User: My target is a DUF4440 domain-containing protein from a Candidatus Competibacteraceae bacterium.

Target sequence: MLALAGHGVWAADQIPVPAASSQAPSPKVVGSTADEALLKERVLARWQALIDRKFDAIYQFETPAYRAIYTPSQVRSQNSGQLEWRMVTVKKIDYDGSDVARIQLEVAYRYADPGSGGQPFDMKQTVREIWLRKDGQWWHQQS

Starting minibinder: SSSSSLEGATEESVDALYAQLERDVEEFRKKNGPDAAGAKSELEKFKEEIEKADLSPEDAIREIRKFGPKLIFNFEIRRQ

Computed backbone of the complex, before any changes:
């Protein structure tokens, strides 16, 4: 029970994880204000690494299962560097039980190289991520 | 409406943008292997759609410029 105040602030407008009947927010970790702050901090820290173009640094946020199979070099290789990540905002967090968080982000991006033939203007898209709690820590689940 | 002033150079610009997009997609595929396997076919579908749409060069340039970053975005995010 990380913060008693978290218990009384459950969001009634939970987005459509049609969990059990009729928006049952009680099964969610929504009431833990300190836990949600830690989740947001890690979500944003991972994206800050992408914004800073430290592509191998995101490895530290990936699940233990993912890191058992892939290396930091392989993670770095997945980011071509062709995009510049510009800004990330957490729009919504929906919990699916105590150990799964579905994160809705808004991400601004564009081509990184001004000499590229592509669009120099920022574009925005919604990104949905799944984060898993394991051993007291939140981890990003690869799609 | 941005960049509409490029019409005088737009045919070469369209060809150049496709060539650059092909290179960007190939570079992306090389760095990402199986995770990027569908990117080439998505590009080919897009090229066919643009050809069928019979857009002005200005409109085609606008669409091609948007498609590249969005294609790469979708694959890079899906992979993460």
């Amino acid at each position: 029970m990380l913060a008693l105040a978290g218990h009384g602030v459950w969001a009634a407008d939970q987005i459509p994880v049609p969990a059990a009947s009729s928006q049952a927010p009680s099964p969610k970790v929504v009431g833990s204000t300190a836990d949600e702050a830690l989740l947001k901090e890690r979500v944003l820290a991972r994206w800050q690494a992408l914004i800073d173009r430290k592509f191998d640094a995101i490895y530290q946020f990936e699940t233990p299962a993912y890191r058992a199979i892939y290396t930091p070099s392989q993670v770095r290789s997945q980011n071509s560097g062709q995009l510049e990540w510009r800004m990330v905002t957490v729009k919504k967090i929906d919990y699916d039980g105590s150990d799964v968080a579905r994160i809705q982000l808004e991400v601004a991006y564009r081509y990184a190289d001004p000499g590229s033939g592509g669009q120099p203007f920022d574009m925005k898209q919604t990104v949905r991520e799944i984060w898993l709690r394991k051993d007291g820590q939140w981890w990003h689940q690869q799609s | 409406s941005s960049s509409s002033s490029l019409e005088g150079a737009t045919e070469e610009s369209v060809d150049a943008l496709y060539a650059q997009l092909e290179r960007d997609v190939e570079e992306f595929r090389k760095k990402n292997g199986p995770d990027a396997a569908g990117a080439k076919s998505e590009l080919e579908k897009f090229k066919e759609e643009i050809e069928k749409a019979d857009l002005s060069p200005e409109d085609a340039i606008r669409e091609i410029r948007k498609f590249g970053p969005k294609l790469i975005f979708n694959f890079e995010i899906r992979r993460q």

How does this design sit on the target?

Model: All structures and outcomes here are computed predictions, not measurements. The binder's third helix supplies most of the interface: F73 and I77 rest on a largely hydrophobic patch that includes target W47, W85 and V127, P69 lies against target Y109, Y111 and M123, and E76 hydrogen bonds to target S80. From the first helix, D24 and K31 add polar contacts.

User: What happens with K to Y at position 31, K to R at position 70 and I to S at position 72?

Model: K31 hydrogen bonds to the backbone of target S80, K70 touches target M123, and I72 lies against target Q82 and L83. Predicted affinity is far lower, and no reliable pose emerges. Serine may give up useful hydrophobic packing, but the three effects cannot be separated. The starting design remains the baseline.

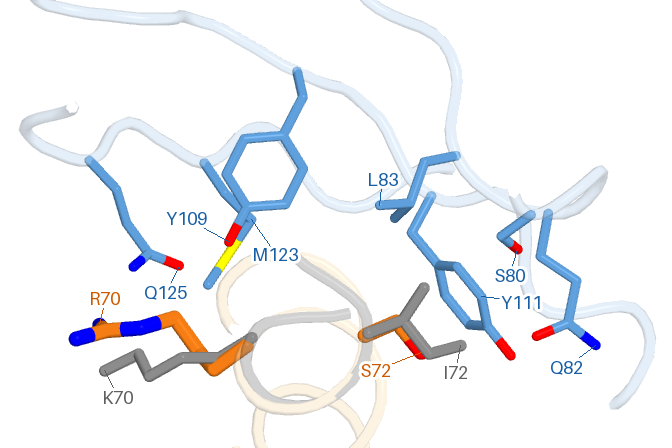
I to S at position 72 and K to R at position 70, with old side chains gray, new ones orange, and target residues, including Q82, L83 and M123, blue. Each close-up shows one of several predicted models, with close polar atoms joined by dashes; a bond that most other predictions lack is treated as absent in the text.

User: What about K to N at position 70, E to D at position 76 and I to Y at position 77?

Model: K70 meets target M123, E76 bonds to target S80, and I77 covers target W47 and V127. This mutant comes out far behind in the prediction, with its placement uncertain. Aspartate might fall short of its partner, or tyrosine might crowd the patch.

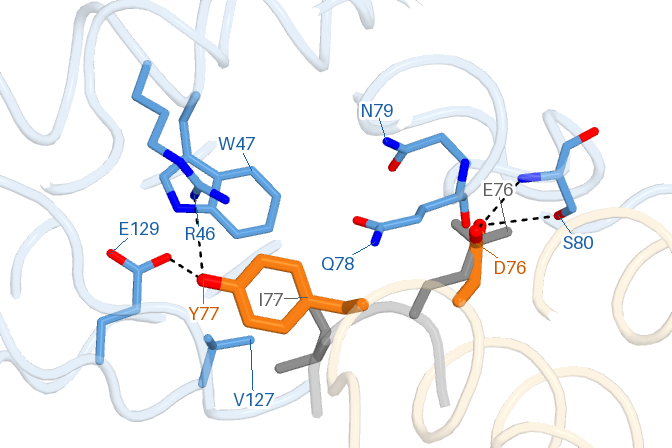
I to Y at position 77 and E to D at position 76, with target W47, S80 and V127.

User: And E to D at position 76, R to A at position 78 and Q to Y at position 80?

Model: E76 bonds to target S80, the R78 backbone to target S143, and binder Q80 to target R46, Q142 and S143. The mutant badly underperforms in silico and has no dependable pose. It shares the aspartate with the previous mutant, which makes that substitution a suspect without isolating it.

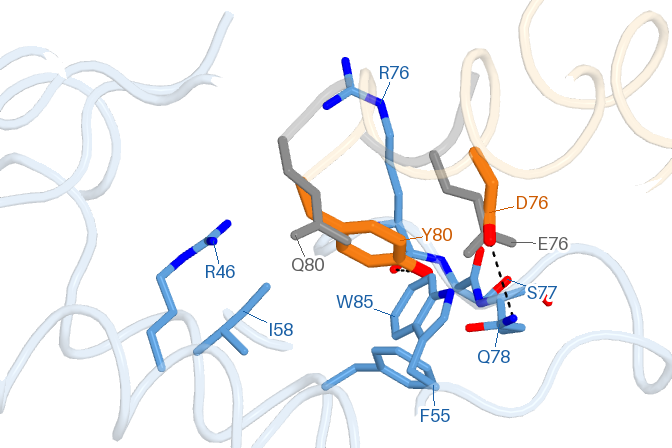
Q to Y at position 80 and E to D at position 76, with target R46, Q78 and W85.

User: What does D to Y at position 24 do?

Model: D24 hydrogen bonds to target Y111 and, through its backbone, to target Q82. The substitution is expected to reduce affinity sharply. The complex is too uncertain to show new contacts, but a large ring may not fit where a short polar group sits.

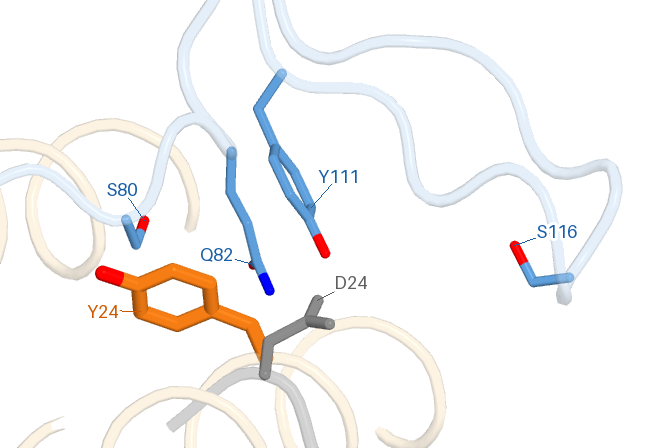
D to Y at position 24, with target Q82, Y111 and S116.

User: How about F to M at position 73?

Model: F73 lies across target strand residues W85, V107, Y109, Q125 and V127. Methionine is far inferior by the score and yields no trustworthy pose. Since it is also hydrophobic, the surface probably favors the flat, rigid shape of phenylalanine over a flexible chain.

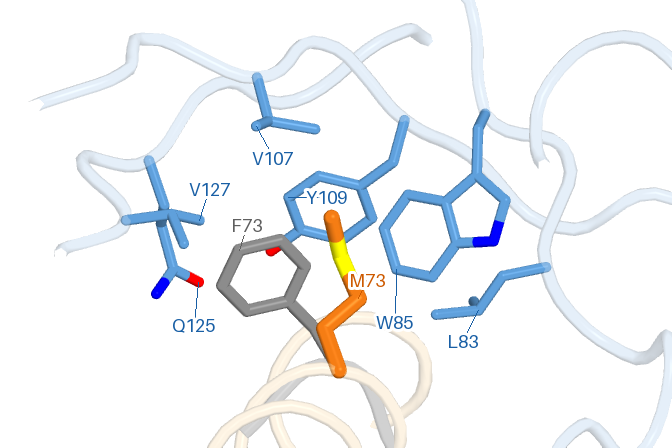
F to M at position 73, overlaid on the baseline pose, with target W85, Y109 and V127.

User: And F to Y at position 28?

Model: F28, on the first helix, only grazes target S80 and Q82. This mutant comes out ahead in the prediction and becomes the baseline. Y28 settles against both residues, while binder R79 gains hydrogen bonds to target S77 and Q78. Tyrosine keeps the ring and adds a hydroxyl, which plausibly suits this polar loop, although no hydrogen bond from Y28 to the target appears.

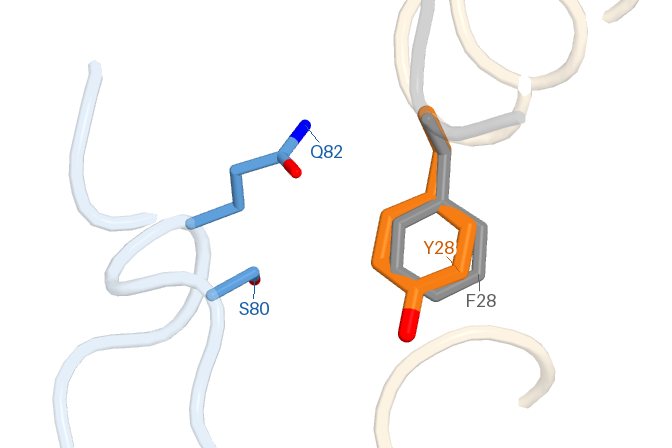
F to Y at position 28, with the old binder overlaid on the new pose beside target S80 and Q82.

User: With Y28 in place, what about N to V at position 32, N to R at position 74 and R to L at position 79?

Model: N32 brushes target S80 and Q82, N74 bonds to target Q125, and R79 bonds to target S77 and Q78. Predicted affinity is much lower. V32 and R74 make no lasting contact, and L79 keeps only packing against target Q78. Binder E76 also loses its bond to the target S80 backbone. Some contacts form elsewhere, but the lost hydrogen bonds probably outweigh them.

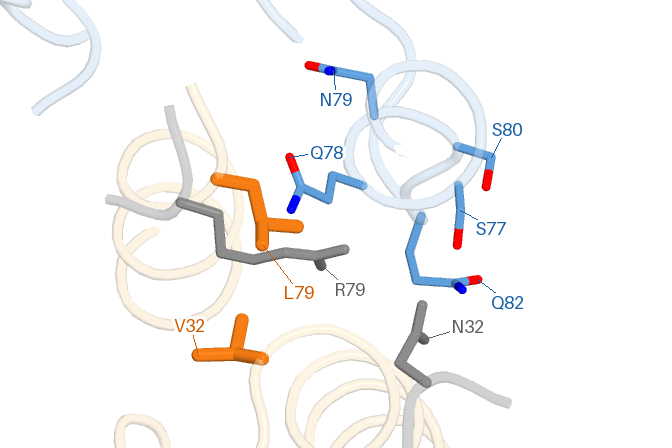
R to L at position 79 and N to V at position 32, with target S77, Q78 and S80.

User: What about E to D at position 76 alone?

Model: E76 touches target N79 and bonds to both the backbone and side chain of target S80. The mutant falls far behind the baseline in the prediction and cannot be placed reliably. Aspartate keeps the charge but is one carbon shorter, so reach seems to matter. This could also account for the earlier mutants carrying D76.

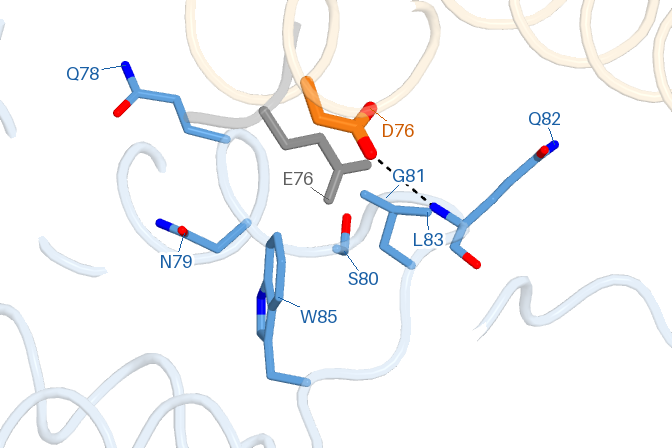
E to D at position 76, with target N79 and S80.

User: And G to A at position 68?

Model: G68, on the third helix, makes only faint contact with target Y111. Alanine is expected to reduce affinity greatly. Both A68 and binder I72 now pack against that tyrosine, but binder K66 loses target M123, and binder R79 loses contacts with target S77 and Q78. The added methyl may nudge the helix out of position, so a new contact need not be a gain.

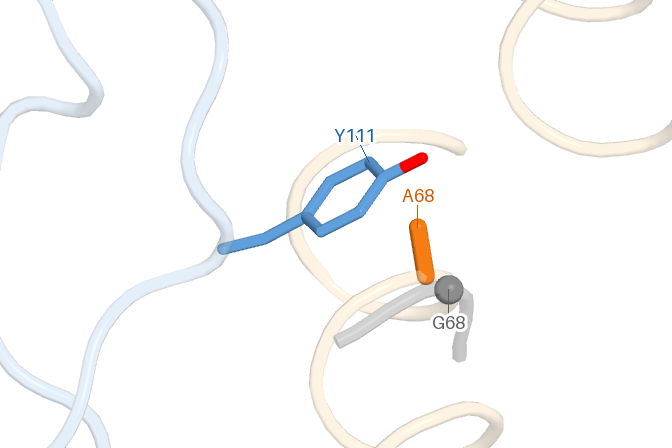
G to A at position 68, with target Y111.

User: What of N to W at position 32, R to H at position 65 and E to L at position 76?

Model: N32 skims target S80 and Q82, R65 skims target G117, Q119 and F121, and E76 bonds to target S80. The mutant is far inferior by the score, with no settled pose. Leucine's side chain cannot form glutamate's hydrogen bonds, a likely contributor.

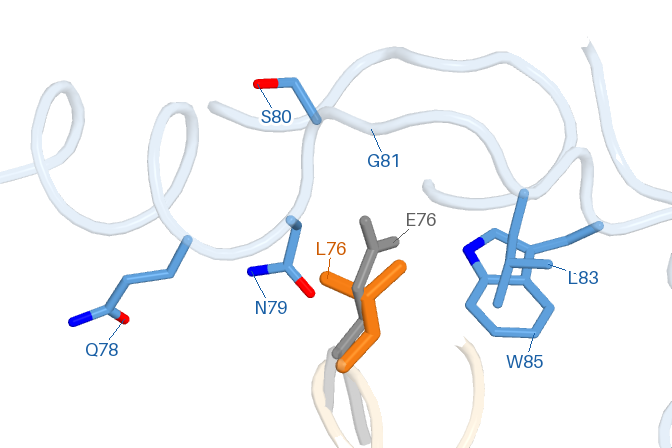
E to L at position 76, with target N79, S80 and W85.

User: How about K to F at position 66, F to W at position 73 and R to S at position 79?

Model: K66 rests on target F121 and M123, F73 on the strands around target W85, and R79 bonds to target S77 and Q78. This mutant strongly underperforms in silico, and its contacts are unresolved. Tryptophan may be too bulky here, though either companion substitution could be responsible.

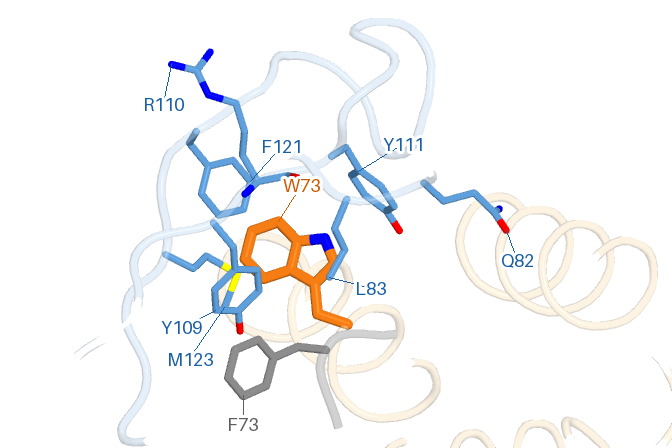
F to W at position 73, overlaid on the baseline pose, with target L83, Y109 and Y111.

User: And Y to W at position 28, R to E at position 65 and E to S at position 76?

Model: Y28 lies against target S80 and Q82, R65 lightly touches the region around target Q119, and E76 bonds to target S80. Predicted affinity is far lower, without a credible pose. Serine, shorter even than aspartate, probably cannot reach the loop. The larger ring and reversed charge cannot be judged separately.

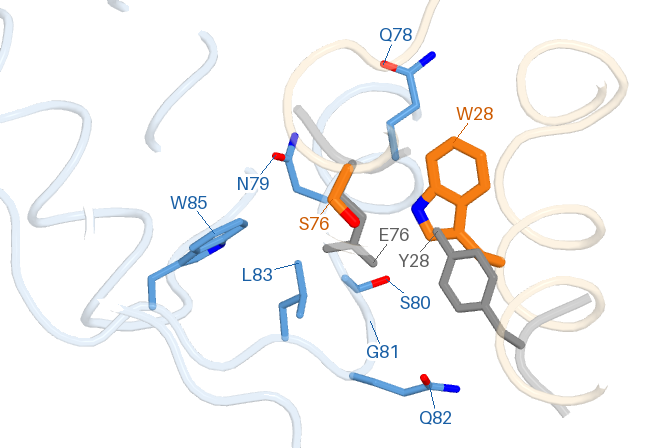
E to S at position 76 and Y to W at position 28, with target N79, S80 and Q82.

User: What about Y to F at position 28, N to E at position 32 and K to L at position 66?

Model: Y28 contacts target S80 and Q82, which N32 only grazes, and K66 contacts target F121 and M123. The mutant comes out far behind in the prediction, and its docking is uncertain. Returning to phenylalanine presumably surrenders the earlier gain, and the other substitutions may add to the loss.

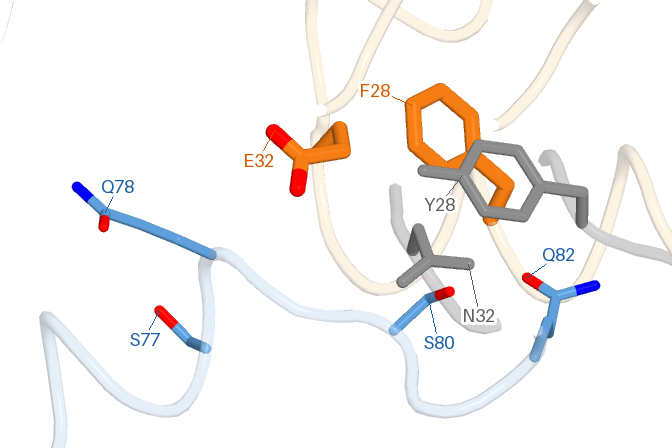
Y to F at position 28 and N to E at position 32, with target S77, S80 and Q82.

User: What does I to L at position 77 do?

Model: In the baseline, I77 nestles against target W47, W85 and V127. Leucine is expected to reduce affinity substantially and gives no reliable pose. The two side chains have the same size but branch differently, so this patch seems sensitive to exact shape.

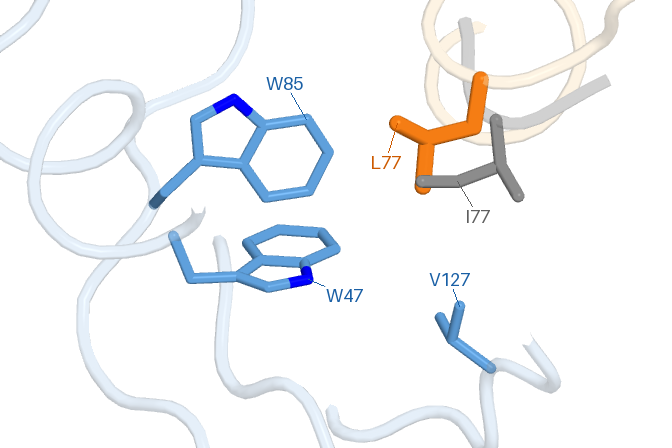
I to L at position 77, with target W47, W85 and V127.

User: And R to E at position 65, I to H at position 72 and F to V at position 73?

Model: R65 brushes target G117, Q119 and F121, I72 touches target L83, and F73 spans the target's strands. The mutant is far inferior by the score, with no clear placement. Valine probably covers too little of the strands, and histidine may be too polar a neighbor for target L83.

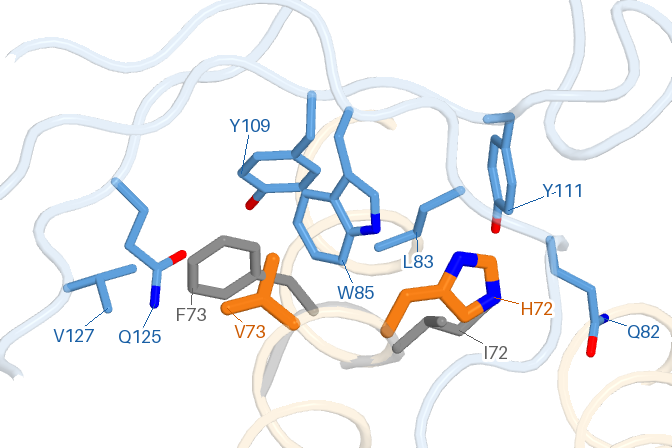
F to V at position 73 and I to H at position 72, overlaid on the baseline pose, with target L83, W85 and Y109.

User: How about Q to R at position 20, D to N at position 24 and N to Q at position 32?

Model: In the baseline, all three make only glancing contact: Q20 with target G115 and G117, D24 with target Y111, S116 and G117, and N32 with target S80 and Q82. The mutant is expected to enhance affinity greatly and becomes the baseline.

R20 forms a salt bridge with target D113 and lies along target G115 and S116. N24 hydrogen bonds to the same aspartate and touches target P114. Q32 bonds to the backbone of target S77 and rests on target S80. Elsewhere, binder P69 trades target Y109 for F121, and binder N74 and R79 lose their bonds to target Q125 and S77, respectively.

Adding a positive charge and removing a negative one plausibly suits the loop around target D113, while glutamine offers extra reach. No substitution can take the credit alone.

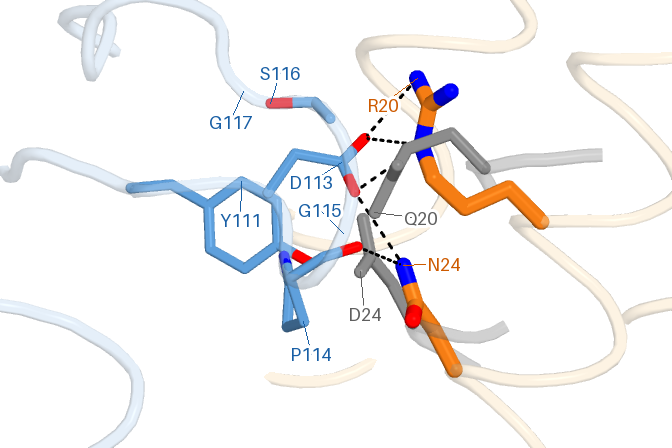
Q to R at position 20 and D to N at position 24, with target D113, P114, G115 and S116.

User: From there, what about R to W at position 20, P to D at position 69 and K to R at position 70?

Model: R20 pairs with target D113, P69 sits against target Y111, F121 and M123, and K70 touches that methionine too. The mutant heavily underperforms in silico and lacks a dependable pose. Tryptophan cannot form the salt bridge, and aspartate would bring charge to a hydrophobic surface, so either may contribute.

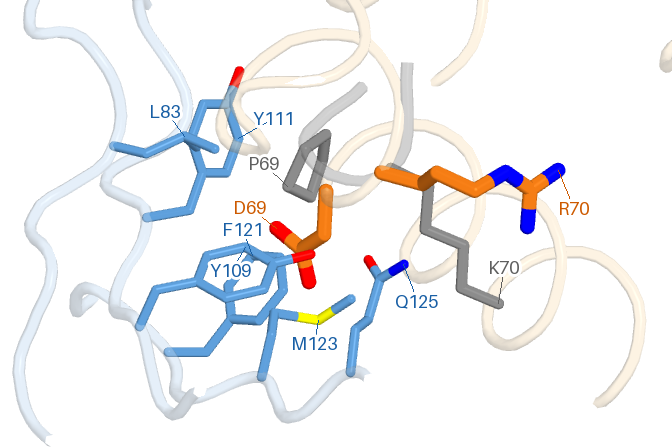
P to D at position 69 and K to R at position 70, overlaid on the baseline pose, with target Y111, F121 and M123.

User: And S to P at position 1, P to K at position 69 and E to L at position 76?

Model: S1 has no persistent target contact, P69 meets target Y111, F121 and M123, and E76 engages target N79 and S80. Predicted affinity is much lower, and the pose is uncertain. Charge at position 69 and loss of the glutamate's hydrogen bonds are both plausible causes.

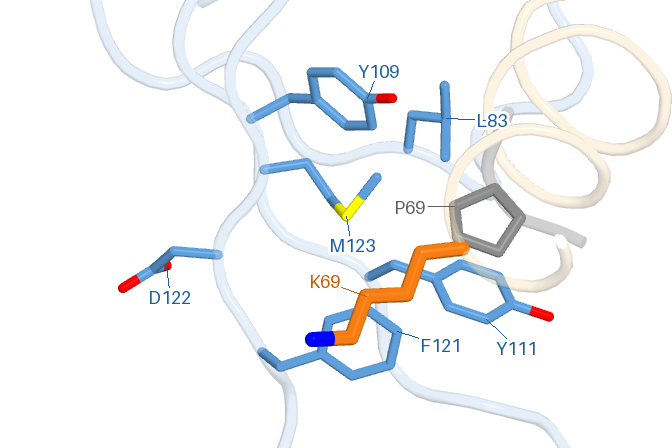
P to K at position 69, overlaid on the baseline pose, with target Y111, F121 and M123.

User: Which design is best overall?

Model: It combines Q to R at position 20, D to N at position 24, F to Y at position 28 and N to Q at position 32. Its predicted affinity is far higher than the starting design's, and its interface is modelled with confidence.

Final sequence: SSSSSLEGATEESVDALYARLERNVEEYRKKQGPDAAGAKSELEKFKEEIEKADLSPEDAIREIRKFGPKLIFNFEIRRQ

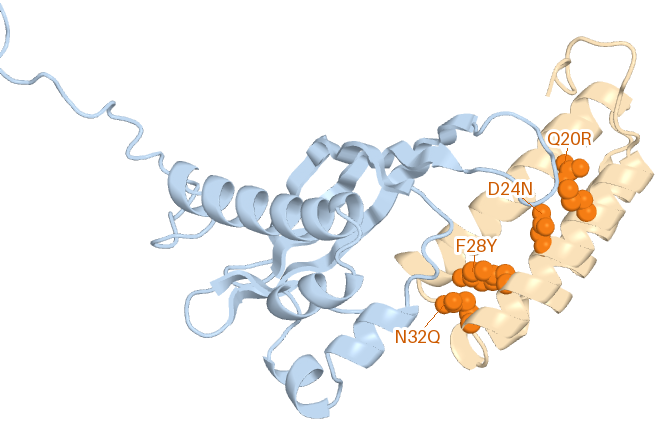
The whole final complex, with the target pale blue, the binder pale orange and side chains that differ from the start as orange spheres.

User: What does this target want from a binder?

Model: On the binder's third helix, the predictions favor a precise fit: phenylalanine at 73 over the target's strands, isoleucine at 77 against target W47 and W85, glutamate at 76 to reach target S80, and glycine at 68 beside target Y111. Even a conservative single substitution at each sharply lowers predicted affinity. Binder P69 and I72 add nonpolar packing, though they are only ever changed in combination.

On the first helix, the predictions favor polar groups that reach the target's loops: tyrosine at 28 against target S80 and, as a set, arginine at 20 and asparagine at 24 facing target D113, with glutamine at 32 reaching target S77.

They argue against a bulky ring at binder position 24, added bulk at 68, reshaped side chains at 73 or 77, and a shorter residue at 76. Less certainly, they also disfavor a nonpolar residue at 76 and charge at 69.